# Minibinder mutations against Asticcacaulis phytoene synthase

The starting design was a 94-residue minibinder with helical segments, a long aspartate run and an arginine-rich tail. Modelling gave it no reliable position on its target, phytoene synthase from Asticcacaulis. All structures and binding changes described here were computed, and none was measured experimentally.

Target sequence: MSDDDVSVQNEDLILSSAFIDDPVKRADVRTLYAFFDTLREVPERITQPLMGEIRLRWWYEAVEEIMAGAPVRYHPLSAALEDMFGRYPLDGQMVLDLIEGQMVLLDKQPLSHKDALSLADRSEVLLARIAAQVLAPDADASALTEPMRYYALARLHAGQMIAPPTPLFDNLRHEAKAAFTRIPATLVPLAAHVALATDYARQAHNGPLKRRFKVFWAFLSGRL

Starting design: MKLLIQVIPHYFNVMAEVEAIEDDDDDDDDDDDDDDLDDALDETADDSYDILAYLAAARYGTFDPEVLARKAQKLLPSYSRFLAALRRRRRRRR

Predicted structure:
């Protein structure tokens, strides 16, 4: 089946996942990323929150059907997700929680710091933990939490989705740096793009070579 | 590791060339030549990164010199186009 219509849109995730050595696992992690991008397009593309709820519920039910062994809905991503549930010990409830977590974005209002952290825990953090079940299900994924929170809030801040006051990014960065050194080597490809978080927090612009080197260096050195 | 040591300095040289262009406050960077430079830069950045990522990941897996050779062959024409576009930009400014 061709995935020409569905691909990862977030370049940061493409850069980080390039470090996954196994080409089958790399493609599967990129499928999860394409799924997440599809969920994030819902609030971006709709003008009425009810329509967004209907679309997110469609995905929620699609995943419930896969988990129950029911006929798979006709969509390239639902077929790919079914295959992944068969290949890896994915926690289906985490996938359902990921879908539900996007509901807060439907009203398109900037988030408080507390709500942005809650969203990060149900979004970038959760996505990384699901991807860890593909790469190394026996590895401890807990050290991914702080780096993904930092990245998630920095991206929200860069997109004007966090209400004043500006988050305390120095604290988030400090926690992310400390946790990053504890990420098991097999899972570092899931977090190497966090190297870009400081640029997003500062709303700085970098060219494509510098962005790529930052991600590469975080992976190679194991340090943010 | 020896290949990474050889590749990293060349990557920094390209970054320095790009940063010199980005610091230029010239009003004539909206032409077709500037679009060609941006496209060639993106292609070169992707092809260079593909090599860096392969070498870094191969530290933890199997290294295949045929894979590296194919990636290097892909980089050659994109880098040549980038250098040509960069030289055209520089000749206009001199």
């Amino acid at each position: 089946m061709s995935d020409d219509d569905v691909s990862v849109q977030n370049e940061d995730l493409i850069l980080s996942s390039a470090f996954i050595d196994d080409p089958v696992k790399r493609a599967d992690v990129r499928t999860l990323y394409a799924f997440f991008d599809t969920l994030r397009e819902v609030p971006e593309r709709i003008t009425q929150p009810l329509m967004g709820e209907i679309r997110l519920r469609w995905w929620y039910e699609a995943v419930e059907e896969i988990m129950a062994g029911a006929p798979v809905r006709y969509h390239p991503l639902s077929a790919a997700l079914e295959d992944m549930f068969g290949r890896y010990p994915l926690d289906g409830q985490m996938v359902l929680d990921l879908i539900e977590g996007q509901m807060v974005l439907l009203d398109k209002q900037p988030l408080s710091h507390k709500d942005a952290l809650s969203l990060a825990d149900r979004s970038e953090v959760l996505l990384a933990r699901i991807a860890a079940q593909v790469l190394a299900p026996d590895a401890d994924a807990s050290a991914l939490t702080e780096p993904m929170r930092y990245y998630a809030l920095a991206r929200l801040h860069a997109g004007q989705m966090i209400a004043p006051p500006t988050p305390l990014f120095d604290n988030l960065r400090h926690e992310a740096k400390a946790a990053f050194t504890r990420i098991p080597a097999t899972l570092v490809p899931l977090a190497a793009h966090v190297a870009l978080a400081t640029d997003y927090a500062r709303q700085a612009h970098n060219g494509p070579l510098k962005r790529r080197f930052k991600v590469f260096w975080a992976f190679l050195s194991g340090r943010l | 590791m020896k290949l990474l040591i050889q590749v990293i300095p060349h990557y920094f040289n390209v970054m320095a060339e790009v940063e010199a262009i980005e610091d230029d406050d010239d009003d004539d960077d909206d032409d077709d030549d500037d679009d060609d430079l941006d496209d060639a830069l993106d292609e070169t950045a992707d092809d260079s990164y593909d090599i860096l990522a392969y070498l870094a990941a191969a530290r933890y897996g199997t290294f295949d010199p045929e894979v590296l050779a194919r990636k290097a062959q892909k980089l050659l024409p994109s880098y040549s186009r980038f250098l040509a576009a960069l030289r055209r930009r520089r000749r206009r400014r001199r």

Each variant was compared with the parent sequence, meaning the best design up to that point. All mutations were in the binder.

## F12V/A45W/A56W

F12V/A45W/A56W lowered predicted affinity and was dropped. It shrank a side chain in helix 1 and added two bulky rings to helix 2. Neither version docked convincingly, so contacts could not explain the decline.

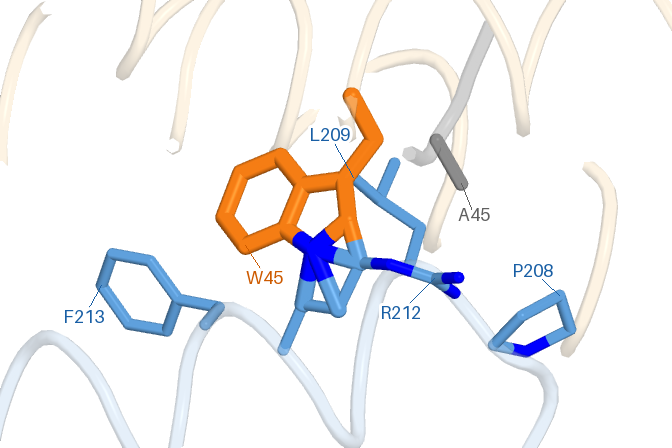
A45W beside target Pro208, Leu209, Arg212 and Phe213, with the old side chain gray, the new one orange and target residues blue. Dashes in these pictures mark polar contacts in a single prediction; some don't hold up in repeat predictions, and the text doesn't count them.

## V14L

With V14L, predicted affinity rose sharply, and this variant became the parent sequence. The binder now had a defined position, with Leu14 in helix 1 resting against target Leu209. Leucine reaches further than valine and suits helices better, and either property may have helped.

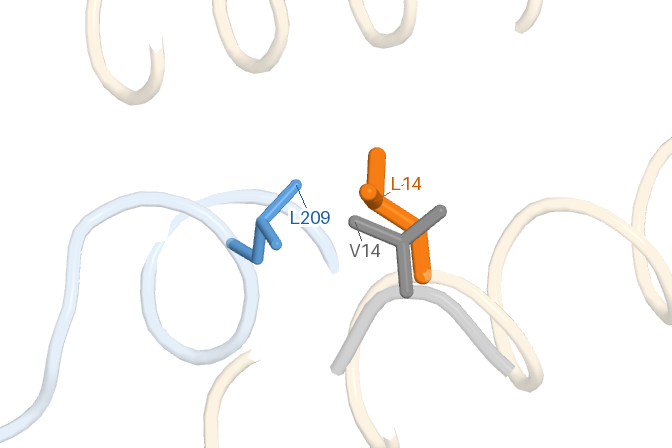
V14L with target Leu209.

## A57P

A57P weakened the modelled interaction and was not kept. Ala57 in helix 2 had touched target Phe19, and proline added Asp21 and Phe219. However, binder Arg59 lost target Leu220 and binder Tyr60 lost target Phe219, suggesting that proline distorted the end of the helix.

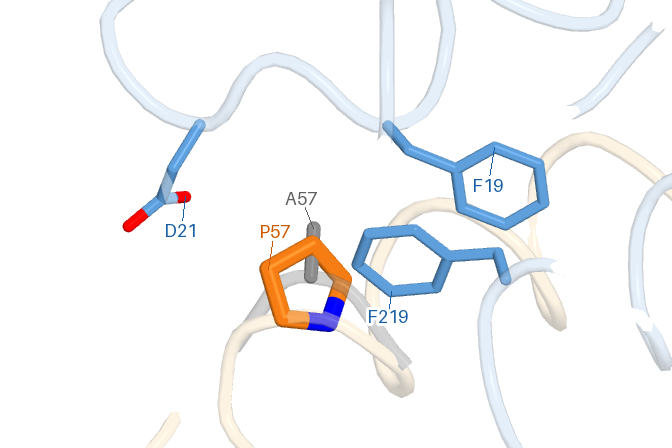
A57P with target Phe19, Asp21 and Phe219.

## Y49F

Predicted affinity fell steeply with Y49F, which was set aside. Tyr49 in helix 2 had lain against target Leu15, Phe19 and Arg212 and hydrogen-bonded to the Leu15 backbone. Without the hydroxyl, the binder's placement became uncertain, so this sequence may have depended on that bond.

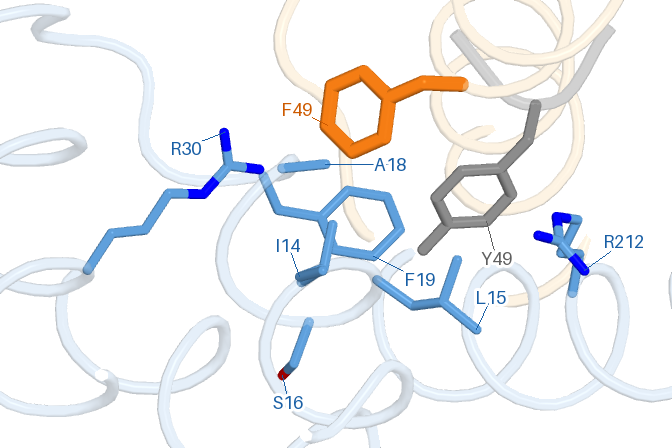
Y49F laid onto the parent's pose, near target Leu15, Ala18, Phe19 and Arg212.

## M15L

M15L left predicted affinity about level, and methionine stayed. Met15 in helix 1 had leaned on target Leu209, whereas leucine only grazed Leu209 and Lys210. The looser hydrophobic contact carried no evident cost.

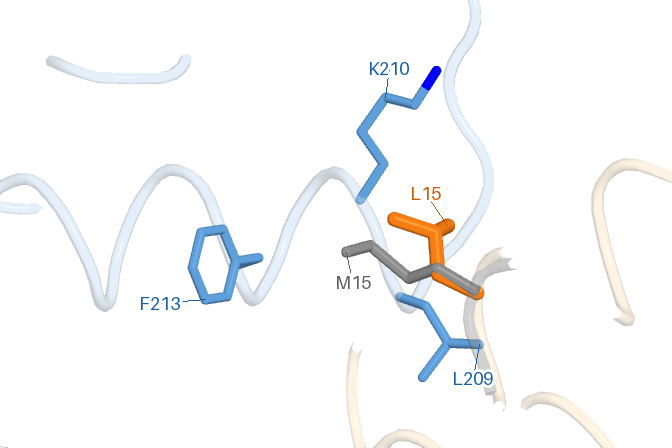
M15L with target Leu209, Lys210 and Phe213.

## L4F/Y60L/G61L

L4F/Y60L/G61L was expected to reduce affinity greatly and was discarded. Binder Leu4 had met target Phe216, Tyr60 had covered target Phe219, and the loop residue Gly61 had brushed target Asp21. The variant had no dependable pose. Crowding, loss of the tyrosine ring or a stiffer loop could each have contributed.

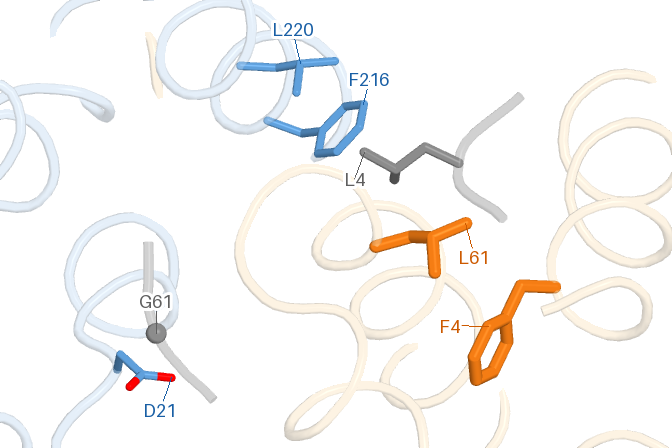
L4F and G61L laid onto the parent's pose, with target Asp21, Phe216 and Leu220.

## F12L/D42E/A53L

F12L/D42E/A53L made little difference to predicted affinity and was not adopted. Binder position 12 still touched target Phe213, and position 53 still met target Ala18 and Phe19. Asp42 had skimmed target Pro208, while Glu42 formed a salt bridge with target Arg212 but approached the like-charged Glu11.

Binder Leu4, Ile8 and Met15 gained contacts with target Leu220, Phe213 and Lys210, respectively, while binder Ala56 lost Phe19, Phe216 and Phe219. Gains and losses may have cancelled.

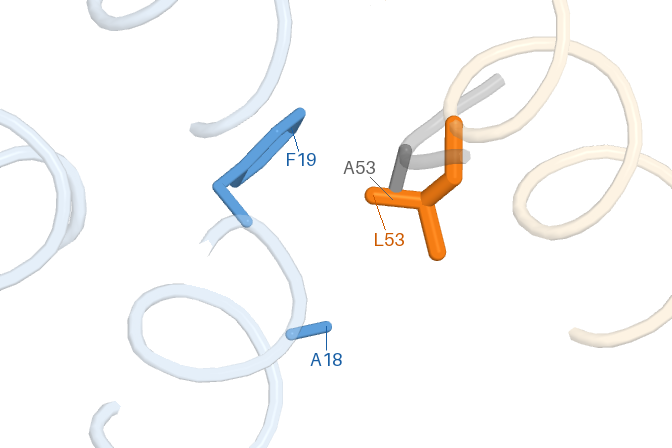
A53L with target Ala18 and Phe19.

## F12L/Y49F/L68Y

Predicted affinity was higher with F12L/Y49F/L68Y, which became the parent sequence. Leu12 kept the contact with target Phe213. Phe49 gave up the hydrogen bond but retained target Leu15, Phe19 and Arg212 and added Ala18. Position 68, in helix 3, made no consistent target contact before or after.

Binder Ile8 again gained target Phe213, and Met15 gained target Lys210. Both variants containing F12L showed this, hinting that the smaller residue let helix 1 settle closer. No single mutation could be credited, but the effect of Y49F evidently depended on the surrounding sequence.

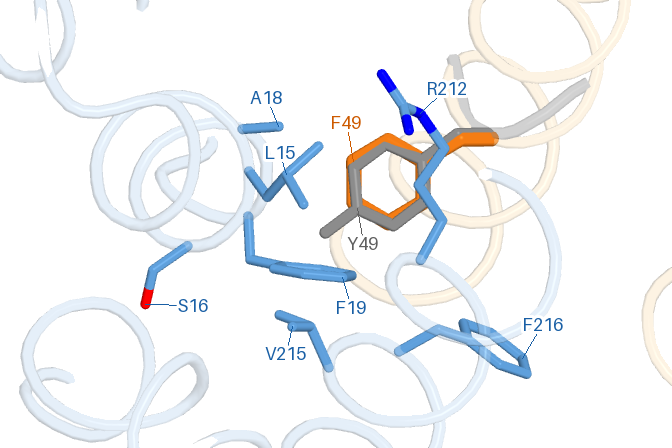
Y49F with target Leu15, Ala18, Phe19 and Arg212.

## I8T/A69R/A72L

The modelled interaction became much weaker with I8T/A69R/A72L, and the variant was dropped with no clear docking position. Ile8 in helix 1 had contacted target Phe213 and Phe216, while Ala69 and Ala72 in helix 3 had no stable target partners. That made the polar threonine the likeliest cause, although changes within the binder's fold remained possible.

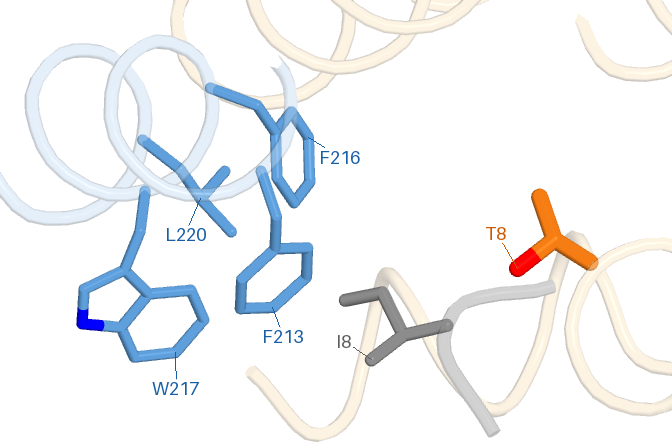
I8T laid onto the parent's pose, with target Phe213, Phe216, Trp217 and Leu220.

## M15L

On the updated parent sequence, M15L again left predicted affinity essentially unchanged and was not retained. Methionine had reached target Leu209, Lys210 and Phe213. Leucine kept Leu209 and Lys210, so the reach to Phe213 appeared dispensable.

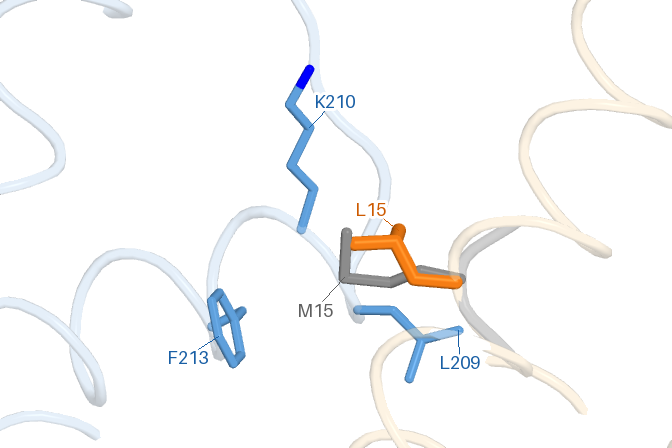
M15L with target Leu209, Lys210 and Phe213.

## L14I/L41A/A45V

L14I/L41A/A45V cut predicted affinity heavily and was rejected. All three original residues had touched target Leu209, with Leu41 and Ala45 also meeting Pro208 and Ala45 reaching Arg212. The binder lost its defined placement. Trimming Leu41 and introducing β-branched residues, which suit helices less well, plausibly spoiled this hydrophobic cluster.

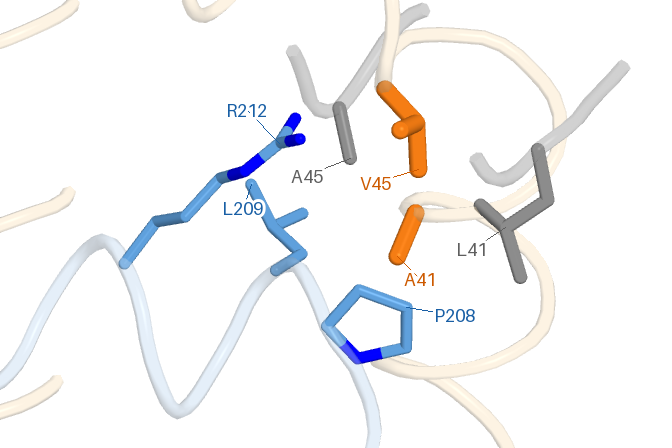
A45V and L41A with target Pro208, Leu209 and Arg212.

## F49N/L52R/A56S

Predicted affinity was far lower for F49N/L52R/A56S, which was not kept and could not be placed reliably. Along helix 2, Phe49 had covered the patch around target Leu15 and Phe19, Leu52 had met Phe216, and Ala56 had touched Phe19, Phe216 and Phe219. Polar or charged replacements were probably costly to bury against this largely aromatic surface.

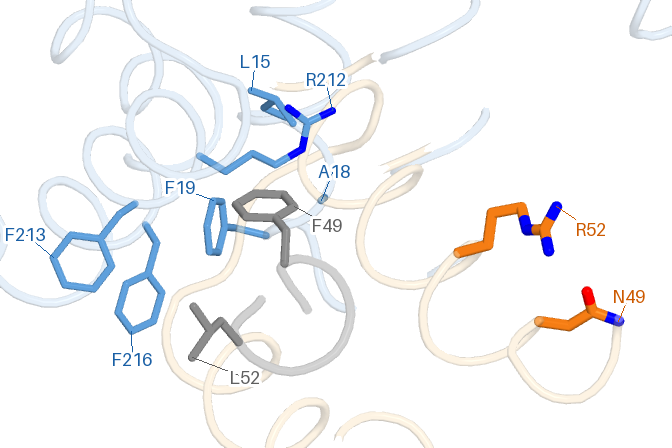
F49N and L52R laid onto the parent's pose, with target Leu15, Phe19, Arg212 and Phe216.

## I8T

I8T alone was expected to reduce affinity sharply, so isoleucine stayed. The fit against target Phe213 and Phe216 gave way to an uncertain pose. Threonine is smaller and carries a hydroxyl, which probably suited those rings poorly. This mutation was sufficient to explain the result of I8T/A69R/A72L.

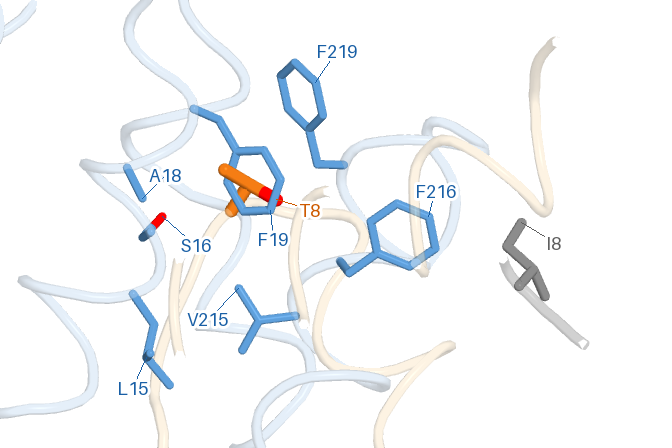
I8T laid onto the parent's pose, with target Leu15, Phe19, Phe216 and Phe219.

## F49Y/L52A/R59F

F49Y/L52A/R59F greatly weakened the modelled interaction and was discarded, with no settled pose. It restored the hydroxyl at binder position 49, shortened Leu52 beside target Phe216, and replaced Arg59, which had lain against target Leu220. Tyr49 had supported docking earlier, making the other mutations likelier causes, though none was isolated.

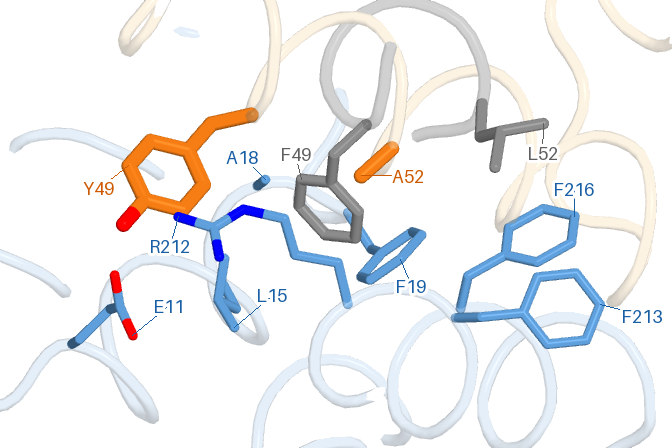
F49Y and L52A laid onto the parent's pose, with target Leu15, Phe19, Arg212 and Phe216.

## L12V/M15A/L41R

With L12V/M15A/L41R, predicted affinity fell substantially, and the parent sequence stood. Binder Leu12 and Met15 had both touched target Phe213, and Met15 and Leu41 had flanked target Leu209. Docking became unreliable, perhaps because helix 1 lost hydrophobic bulk while a charge arrived beside target Pro208 and Leu209.

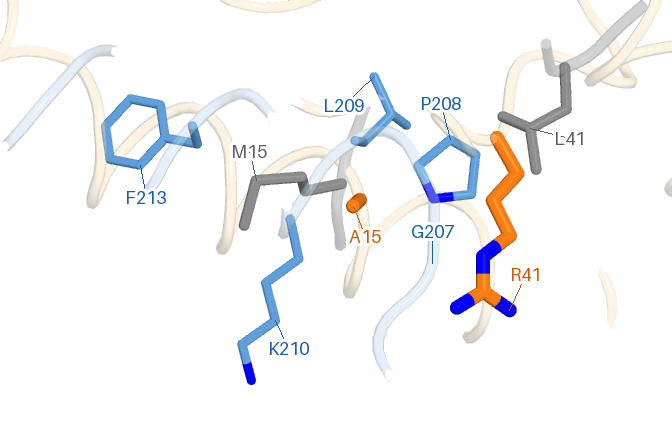
M15A and L41R laid onto the parent's pose, with target Pro208, Leu209, Lys210 and Phe213.

## E19D

Predicted affinity held roughly steady with E19D, which was not carried forward. Glu19 in helix 1 had only glanced off target Lys210, whereas aspartate formed a salt bridge with it. Water competes for such ion pairs at an interface's edge, which may explain the lack of benefit.

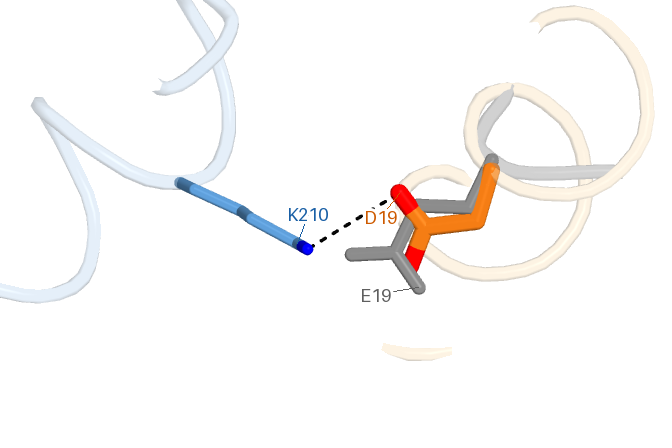
E19D with target Lys210.

## L12A/M15E/L52N

L12A/M15E/L52N gave much lower predicted affinity and was dropped. It replaced the hydrophobic side chains that had covered target Leu209, Phe213 and Phe216 with small, charged or polar ones, and no convincing pose remained. Any attraction between binder Glu15 and target Lys210 apparently failed to compensate.

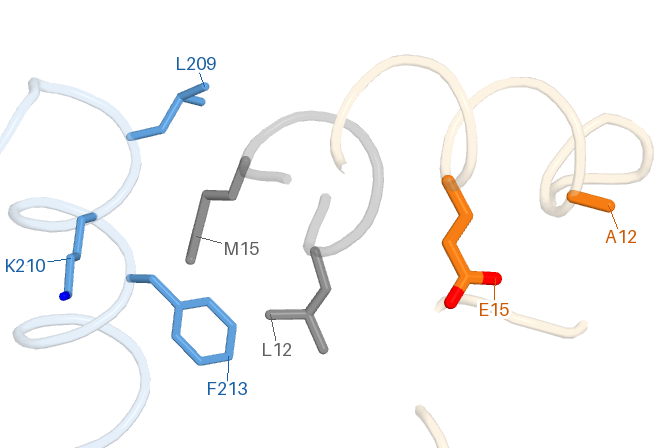
M15E and L12A laid onto the parent's pose, with target Leu209, Lys210 and Phe213.

## The final design and the target's preferences

The best design carried F12L/V14L/Y49F/L68Y. It had a confidently modelled interface and far higher predicted affinity than the starting design.

Final design: MKLLIQVIPHYLNLMAEVEAIEDDDDDDDDDDDDDDLDDALDETADDSFDILAYLAAARYGTFDPEVYARKAQKLLPSYSRFLAALRRRRRRRR

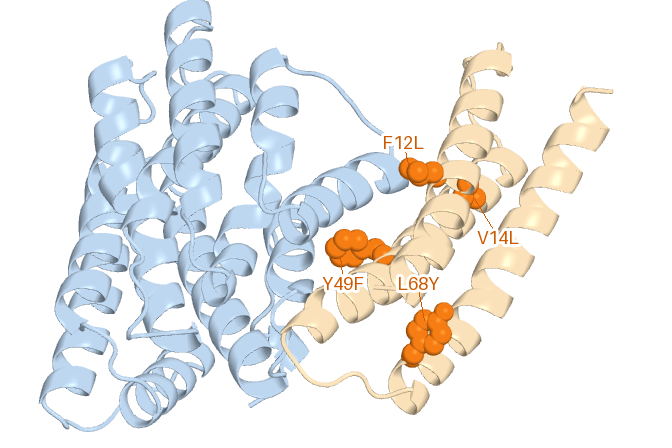
The final complex, with the target pale blue, the binder pale orange and side chains that differed from the start as orange spheres.

The predictions favored two binder helices covering a hydrophobic surface formed by target Leu15, Ala18 and Phe19 and the helical stretch from Pro208 to Leu220.

In helix 1, the clearest preferences were Leu14 against target Leu209 and Ile8 against target Phe213 and Phe216. Position 12 accommodated leucine or phenylalanine, and position 15 methionine or leucine. Binder Leu4 and Val18 extended the hydrophobic face, and Tyr11 hydrogen-bonded to the backbone of target Leu209.

In helix 2, the models favored an aromatic ring at position 49, with the choice of tyrosine or phenylalanine depending on context. They also supported Leu41 by target Pro208, Leu52 by target Phe216, and small residues at 45 and 56, although these were changed only in combinations. Binder Asp46 paired with target Arg212, while Arg59 and Tyr60 covered target Leu220 and Phe219.

The predictions argued against proline at 57, polar residues on the buried face, and trimming several hydrophobic side chains together. Variants with extra salt bridges to target Lys210 or Arg212 showed no predicted gain, so the models favored close hydrophobic coverage over added charge pairs.